# Nanobody substitutions against a DUF1080 domain-containing protein

The target is a DUF1080 domain-containing protein from Acidobacteriaceae: MEADAQRAGQTIPGEDWVQLFNGKDLSGWTPVGAESWSVESDGVLHGKGLTKAYGYLETNRDYKDFQLSLRFKCVGDGNSGVFFHTAFKPNSVDTTQGMQFEIDCTMMHHTAGVYAEDGRGWVVWPAPENEGVVRRGDWNDYFLEVVGNRYRSRLNGVQMVDYTDPKPGAPDGRIALQLHAGGEGNMQFKDIWIRDLSK

The starting nanobody, numbered sequentially along its chain, is: QVQLVESGGGLVQPGGSLRLSCAASGIIFYIHEMGWYRQAPGKQRELVARSNRNGRTFYADSVKGRFTISRDNDKSTVYLQMNSLKPEDTAVYYCNIDVFTRWSNEEEESWGQGTQVTVSS

The two are predicted to dock like this:
């Protein structure tokens, strides 16, 4: 199990892994908000913050326990993130629950840290020596694990956080990719694979 | 340096409305948590309303349905719309922005100077 989720640049081969993003269209996903989500001919998922409002691309189903592998590129200097156990108010970008693994293209800090939507805010940051692991303008290999109340992240082969939440929120919900309001929202994603550990 | 300037307070009759503003400078505004707190004489400062980094809002029970926090990223300003004001809402209102730095694992809070709201009975 640990071998499936270890190093930057690796394709995730495995019997129990499935493509969460098919590289062709947005099947299995739903845009939330007015920002643009599209798939390029080379299979790259592109999020563009046309209005600089919040925007999300959420899965059409809930996930509880999972491993998630993806690549992201900071094309702009905005903020983003991978939300989990998330839900939104109807026809709104307002969350009603959720947590996120940070993606910060401003390079201000805390990529791969965990932020709670329940009012606690930041629950864990990466160690200071790892704050510079994220790459601007290049692909980042991002591995995320959520099992019960334990949240783990690796970025570019580096263990970033391993946090056990003493007050976990909802135990399941959507996975969503974010375009933060403000800044230049210009994000690329590819190679998004999931291993559903709830079975 | 982060600077926060509150405005919009004043004297109002019960049932009236006020809109508080907090203009921020010296920070990248849109990525921070922001909130309003209040302090009546002889009391502890208490949370009134908070907007997290992702725009989700939280309210003290005493103001739910009457107060609305919002932000305008283009103007680097956070607002508090206060409707149906009551004498117990009388307090100095402070805005707050949680600011973190590249050099620290802890968030640093920044506060304004406050604006007085008085609801005469």
């Amino acid at each position: 199990m640990e071998a499936d989720a270890q190093r930057a640049g690796q394709t995730i081969p495995g019997e129990d892994w499935v493509q969460l993003f098919n590289g062709k269209d947005l099947s299995g996903w739903t845009p939330v908000g007015a920002e643009s989500w599209s798939v390029e001919s080379d299979g790259v998922l592109h999020g563009k913050g046309l209005t600089k409002a919040y925007g999300y691309l959420e899965t059409n189903r809930d996930y509880k326990d999972f491993q998630l592998s993806l690549r992201f590129k900071c094309v702009g200097d905005g903020n983003s993130g991978v939300f989990f156990h998330t839900a939104f108010k109807p026809n709104s970008v307002d969350t009603t629950q959720g947590m996120q693994f940070e993606i910060d293209c401003t390079m201000m800090h805390h990529t791969a840290g965990v932020y709670a939507e329940d009012g606690r805010g930041w629950v864990v940051w990466p160690a200071p020596e790892n704050e510079g692991v994220v790459r601007r303008g290049d692909w980042n290999d991002y591995f995320l694990e959520v099992v019960g109340n334990r949240y783990r992240s690796r970025l570019n082969g580096v263990q970033m956080v391993d946090y056990t939440d003493p007050k976990p929120g909802a135990p399941d919900g959507r996975i969503a990719l974010q375009l933060h309001a403000g800044g230049e929202g210009n994000m690329q994603f590819k190679d998004i694979w999931i291993r559903d550990l709830s079975k | 340096q982060v600077q926060l300037v509150e405005s919009g307070g004043g004297l109002v009759q019960p049932g009236g409305s006020l809109r508080l503003s907090c203009a921020a400078s010296g920070i990248i505004f849109y990525i921070h948590e922001m909130g309003w707190y209040r302090q009546a004489p002889g009391k502890q400062r208490e949370l009134v309303a908070r907007s997290n980094r992702n725009g989700r809002t939280f309210y003290a029970d005493s103001v739910k349905g009457r107060f609305t926090i919002s932000r305008d990223n283009d103007k680097s300003t956070v607002y508090l719309q206060m409707n149906s004001l009551k004498p117990e809402d009388t307090a100095v209102y402070y805005c707050n922005i949680d600011v973190f730095t590249r050099w620290s694992n802890e968030e640093e809070e920044s506060w304004g100077q406050g604006t007085q709201v008085t609801v005469s009975s």

All structures here are computed, and designs are judged by prediction rather than by measured affinity.

## CDR1 and CDR2

The first design, Y30N+F58K, comes out far behind the starting baseline in the prediction. In the nanobody, Y30 of CDR1 lies against target G182 and G183, and F58 of CDR2 against target D118 and G119. Glycine leaves backbone exposed for a flat ring to cover. The variant cannot be placed reliably, and losing either ring could be responsible.

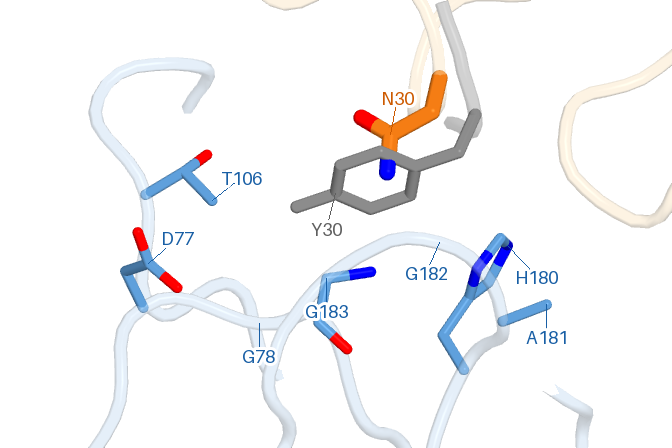
Y30N near target D77, G182 and G183, with the old side chain gray, the new one orange and target residues blue. In every panel, a dashed line is a polar contact in that particular model; the text counts only contacts that most of the models share.

With R53Y, predicted binding is much weaker. R53 in CDR2 forms a salt bridge with target E102 and rests against target Y115 and W122, while its backbone hydrogen-bonds to target Y54, Y115 and H180. Tyrosine yields no dependable model, plausibly because a rigid, neutral ring cannot replace a flexible cation reaching for an acid.

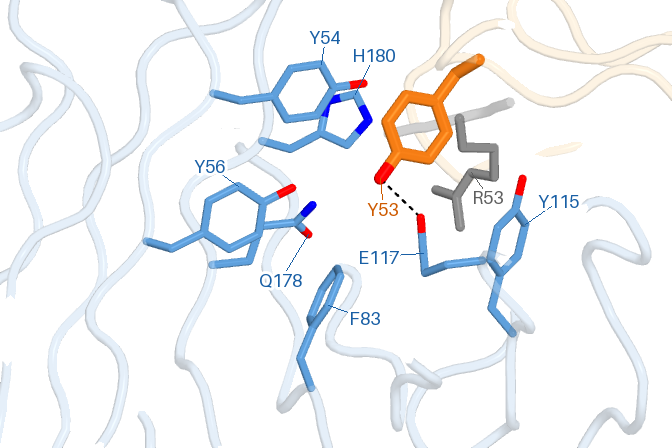
R53Y among target Y54, Y115 and H180.

N54R+W103D is predicted to be very harmful. The nanobody's N54 sits against target F83 and hydrogen-bonds to target E117 and Q178, whereas W103 in CDR3 only grazes target H109. The binding mode becomes uncertain. I suspect arginine is too long for the asparagine's site, though W103D may contribute.

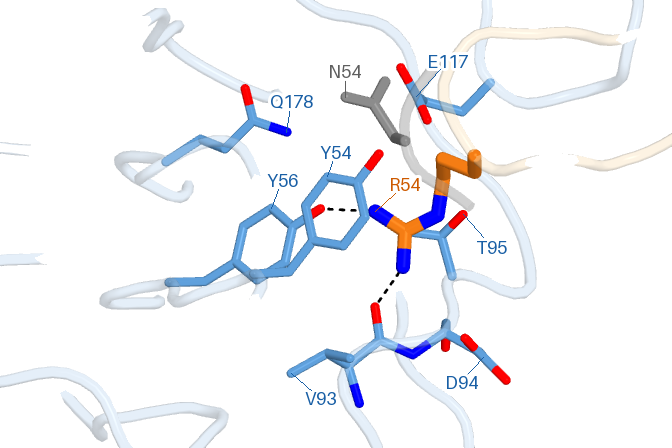
N54R near target Y56, E117 and Q178.

N54Y+F58R also falls far behind in the prediction, with no trustworthy placement. It replaces the same compact hydrogen-bonding amide with a bulky ring and removes the aromatic cover from target D118 and G119. Either loss might be enough.

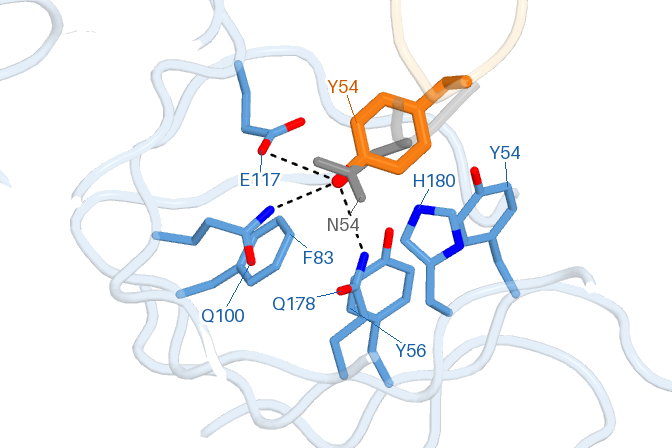
N54Y beside target F83, E117 and Q178.

## CDR3 and the CDR2 contacts

Predicted binding drops sharply with N105Y. In this baseline, N105 of CDR3 has no persistent contact with the target, and the variant has no reliable pose to inspect, so the contacts do not explain the result.

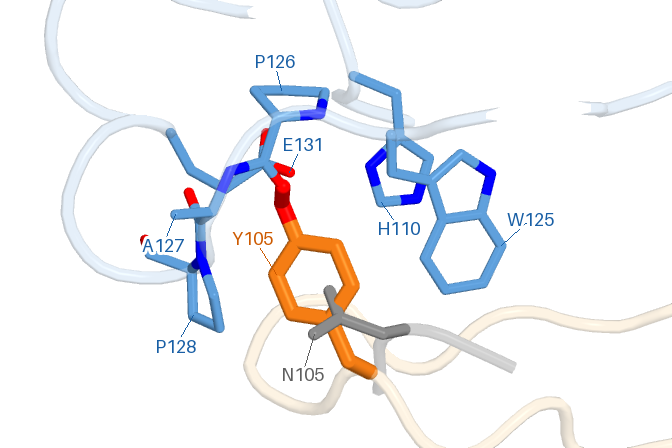
N105Y near target W125, P128 and E131.

F58L+T101Q is predicted to do considerable harm. Leucine offers target D118 and G119 a smaller, nonplanar surface. In CDR3, T101 hydrogen-bonds to target H109 through its backbone, which glutamine could in principle also do, although it may change the loop's shape. With the complex poorly defined, the two effects cannot be separated.

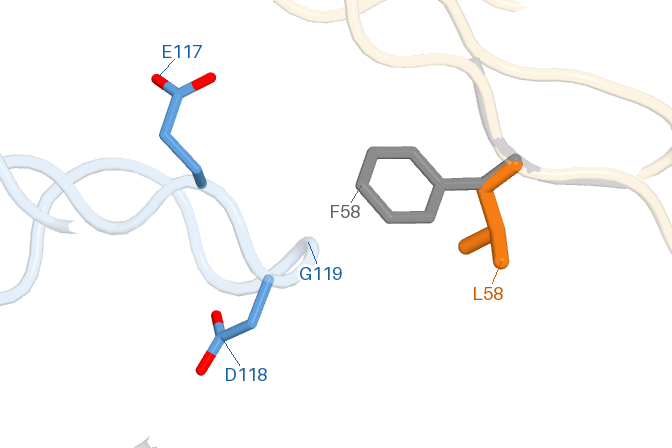
F58L overlaid on the earlier design's pose, beside target E117, D118 and G119.

R53K comes out ahead in the prediction and becomes the baseline. Lysine keeps the salt bridge to target E102, the contacts with target Y115 and W122, and the backbone hydrogen bonds, and it adds a hydrogen bond to target Q100. Elsewhere, the nanobody's Y30 gains contact with target H180 and its R102 with target M108. Taken with R53Y, this suggests that the site wants a positive charge and accommodates a compact ammonium group better than a broad guanidinium.

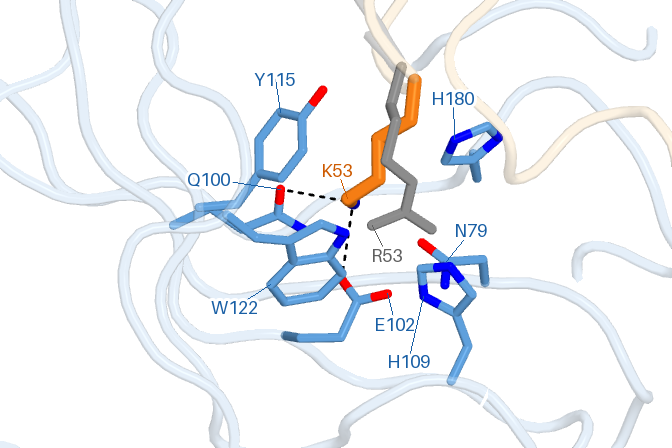
R53K among target Q100, E102, Y115 and W122.

T57P+T101N+E108V is predicted to be helpful, and all three substitutions are carried forward. T57 in CDR2 and E108 in CDR3 make no lasting target contact, T101 by now only brushes target M108 and H110, and none of the replacements engages the target steadily. Instead, the nanobody's H32 meets target H109 and its E107 meets target W125, while its R102 lets go of target M107 and E131. An indirect effect on loop shape is plausible, but no single substitution can take the credit.

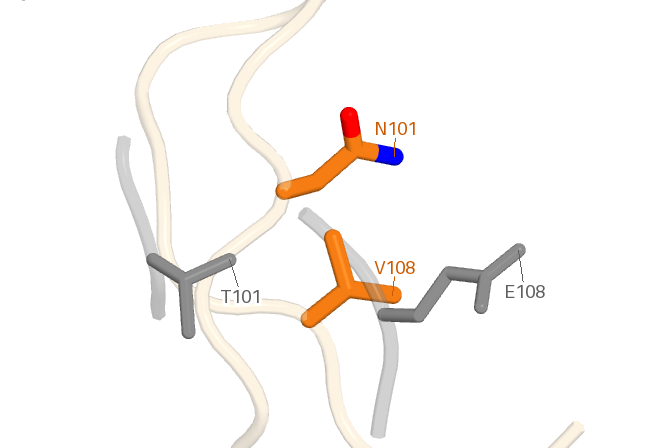
T101N and E108V, with the old binder overlaid on the new pose and no target residue close enough to draw.

## The aromatic contacts and position 56

Y30Q+R56S+F58K makes predicted binding much weaker. In this baseline, Y30 hydrogen-bonds to the backbone of target D77 and covers target H180, G182 and G183. The nanobody's R56 lies along target T96 and E117, bonding to the latter's backbone. The design gives up that long side chain along with the rings at 30 and 58, and no convincing complex emerges.

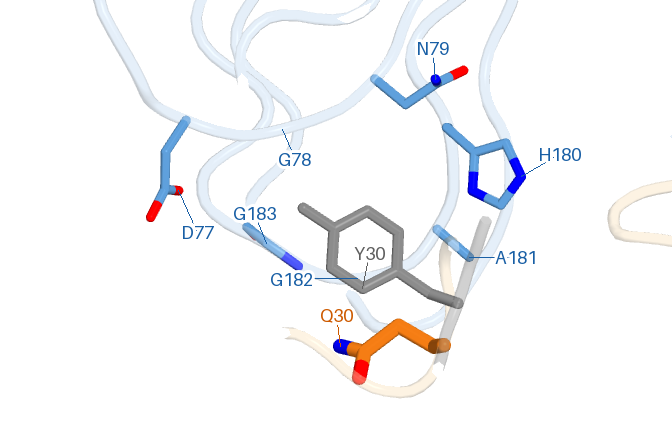
Y30Q near target D77, H180, G182 and G183.

G55V+F100L+E107I lands far behind in the prediction. G55 in CDR2 only skims target Y54, but glycine allows backbone angles that valine resists. In CDR3, the nanobody's F100 rests against target H110 and W125, and its E107 against target W122 and W125. The variant's position is unresolved, so a strained turn and poorer packing both remain possible causes.

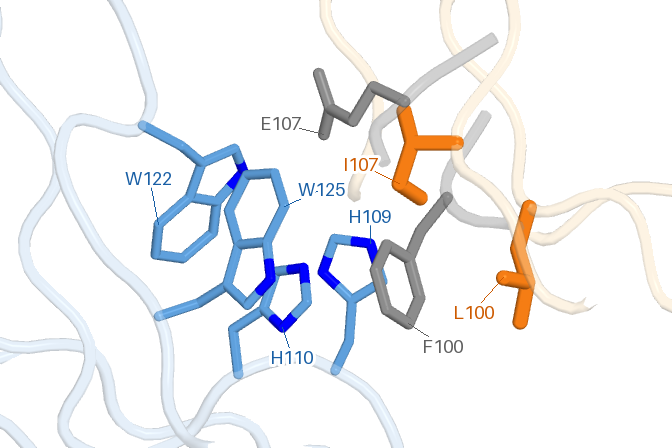
F100L and E107I overlaid on the earlier design's pose, near target H110, W122 and W125.

Y30K+R56Q+F100L is predicted to be strongly harmful. Here the nanobody shifts on the target. K30 retains only target G182 from the tyrosine's contacts, Q56 moves to target D94 and T95, and L100 lies along target W122 through W125. The nanobody's D98 gains hydrogen bonds to target H109 and W122, but its N52 loses the bond to target E117 and its K53 the bond to target Q100. The new contacts apparently do not compensate for disturbing CDR2.

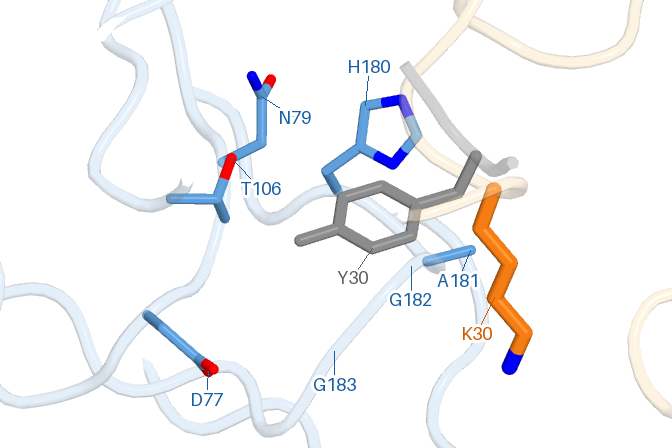
Y30K near target D77, H180 and G182.

Predicted binding is stronger with R56K+N105Y, which becomes the baseline. K56 keeps the hydrogen bond to the backbone of target E117 and trades the arginine's packing for bonds to target T95. N105 by now hydrogen-bonds to target W125 and touches target P128. Y105 spreads across target W125, P128 and E131, and hydrogen-bonds to E131 and the backbone of target P126. At target H109, the nanobody's F100 gains contact while its H32 loses it.

Tryptophan and proline are natural partners for a tyrosine ring, yet N105Y alone fared very badly in the starting design. The intervening substitutions may have brought this loop within reach of the patch, or R56K may supply the gain.

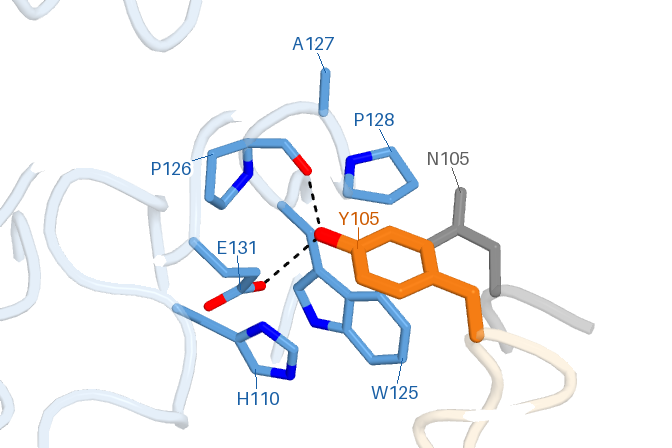
N105Y beside target W125, P126, P128 and E131.

## Side-chain shape in CDR2 and CDR1

N54Q puts the design far behind in the prediction. The baseline's N54 hydrogen-bonds to target Q100, E117 and Q178. Glutamine carries the same amide just one methylene further out, yet it leaves no credible pose. Together with the arginine and tyrosine variants, this points to a site with little tolerance for extra size.

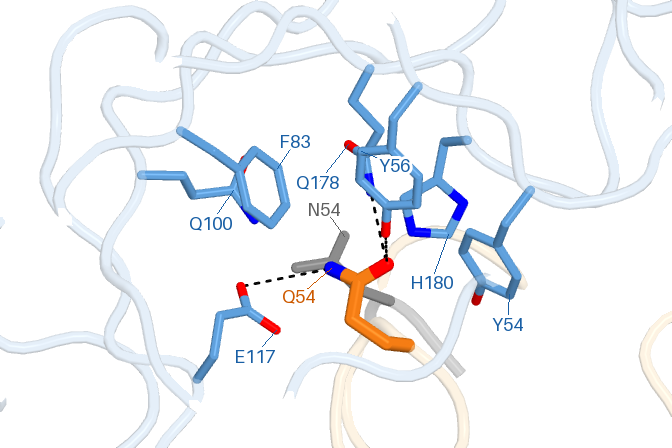
N54Q among target Q100, E117 and Q178.

On its own, F58L is predicted to be harmful. The phenylalanine covers target D118 and G119, whereas leucine holds no steady contact. Hydrophobicity alone seems insufficient, and the ring's reach and flat face probably matter.

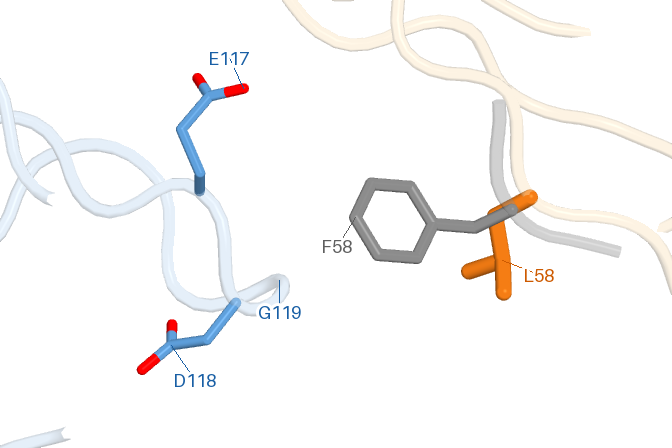
F58L beside target E117, D118 and G119.

Y30R+N101S gives much weaker predicted binding. R30 keeps the hydrogen bond to the backbone of target D77 and still touches target G182, but loses target H180 and G183, while the nanobody's I31 picks up target M107. Neither residue at nanobody position 101 makes a stable contact. Loss of the tyrosine's broad surface is the likelier cause, although N101S could act through the loop.

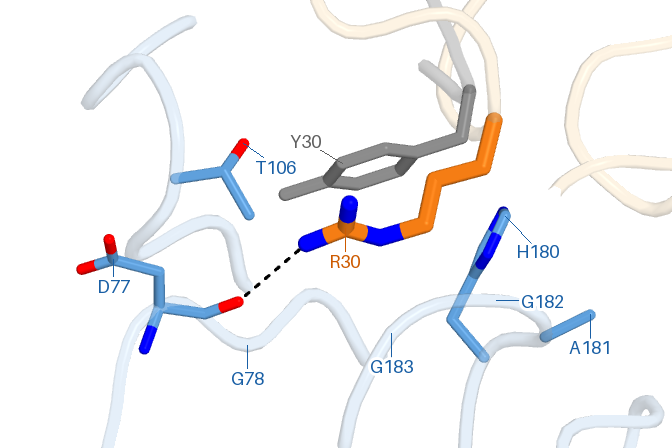
Y30R near target D77, H180, G182 and G183.

## What this target wants

The best design carries R53K+R56K+T57P+T101N+N105Y+E108V and comes out far ahead of the start in the prediction, with a confidently modelled interface: QVQLVESGGGLVQPGGSLRLSCAASGIIFYIHEMGWYRQAPGKQRELVARSNKNGKPFYADSVKGRFTISRDNDKSTVYLQMNSLKPEDTAVYYCNIDVFNRWSYEEVESWGQGTQVTVSS

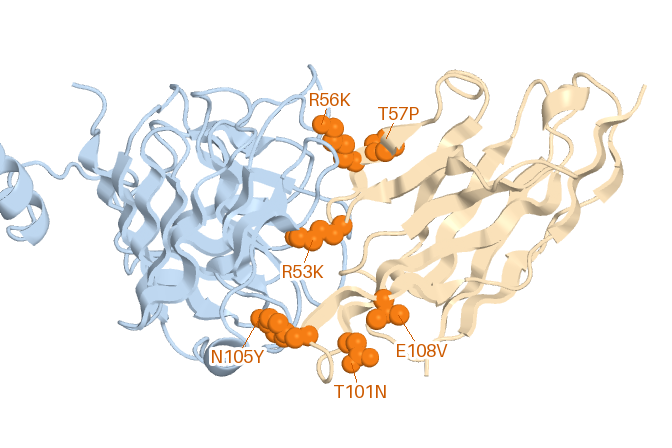
The final complex, with the target pale blue, the binder pale orange and side chains that differ from the start as orange spheres.

The predictions favor a precisely fitted polar CDR2. Nanobody position 53 needs a cation for target E102, preferably lysine, which also reaches target Q100. Position 54 needs the short amide of asparagine for target Q100, E117 and Q178. Lysine suits position 56, beside target T95 and E117, though it was never tested alone. The nanobody's E33 and N52 also engage target Y115, and its framework D74 pairs with target K52, but these were not varied.

Around that center, the predictions favor aromatic rings on the nanobody: Y30 over target H180, G182 and G183, F58 over target D118 and G119, and F100 against target H109, H110 and W125. The evidence is most direct for F58, since the others were only changed in combination. Y105 fits the target patch from W125 to E131, but appears to depend on the rest of the design.

The changes to avoid, by these predictions, are enlarging nanobody residue 54, putting a neutral ring at 53, and replacing the rings at 30, 58 or 100 with nonaromatic side chains.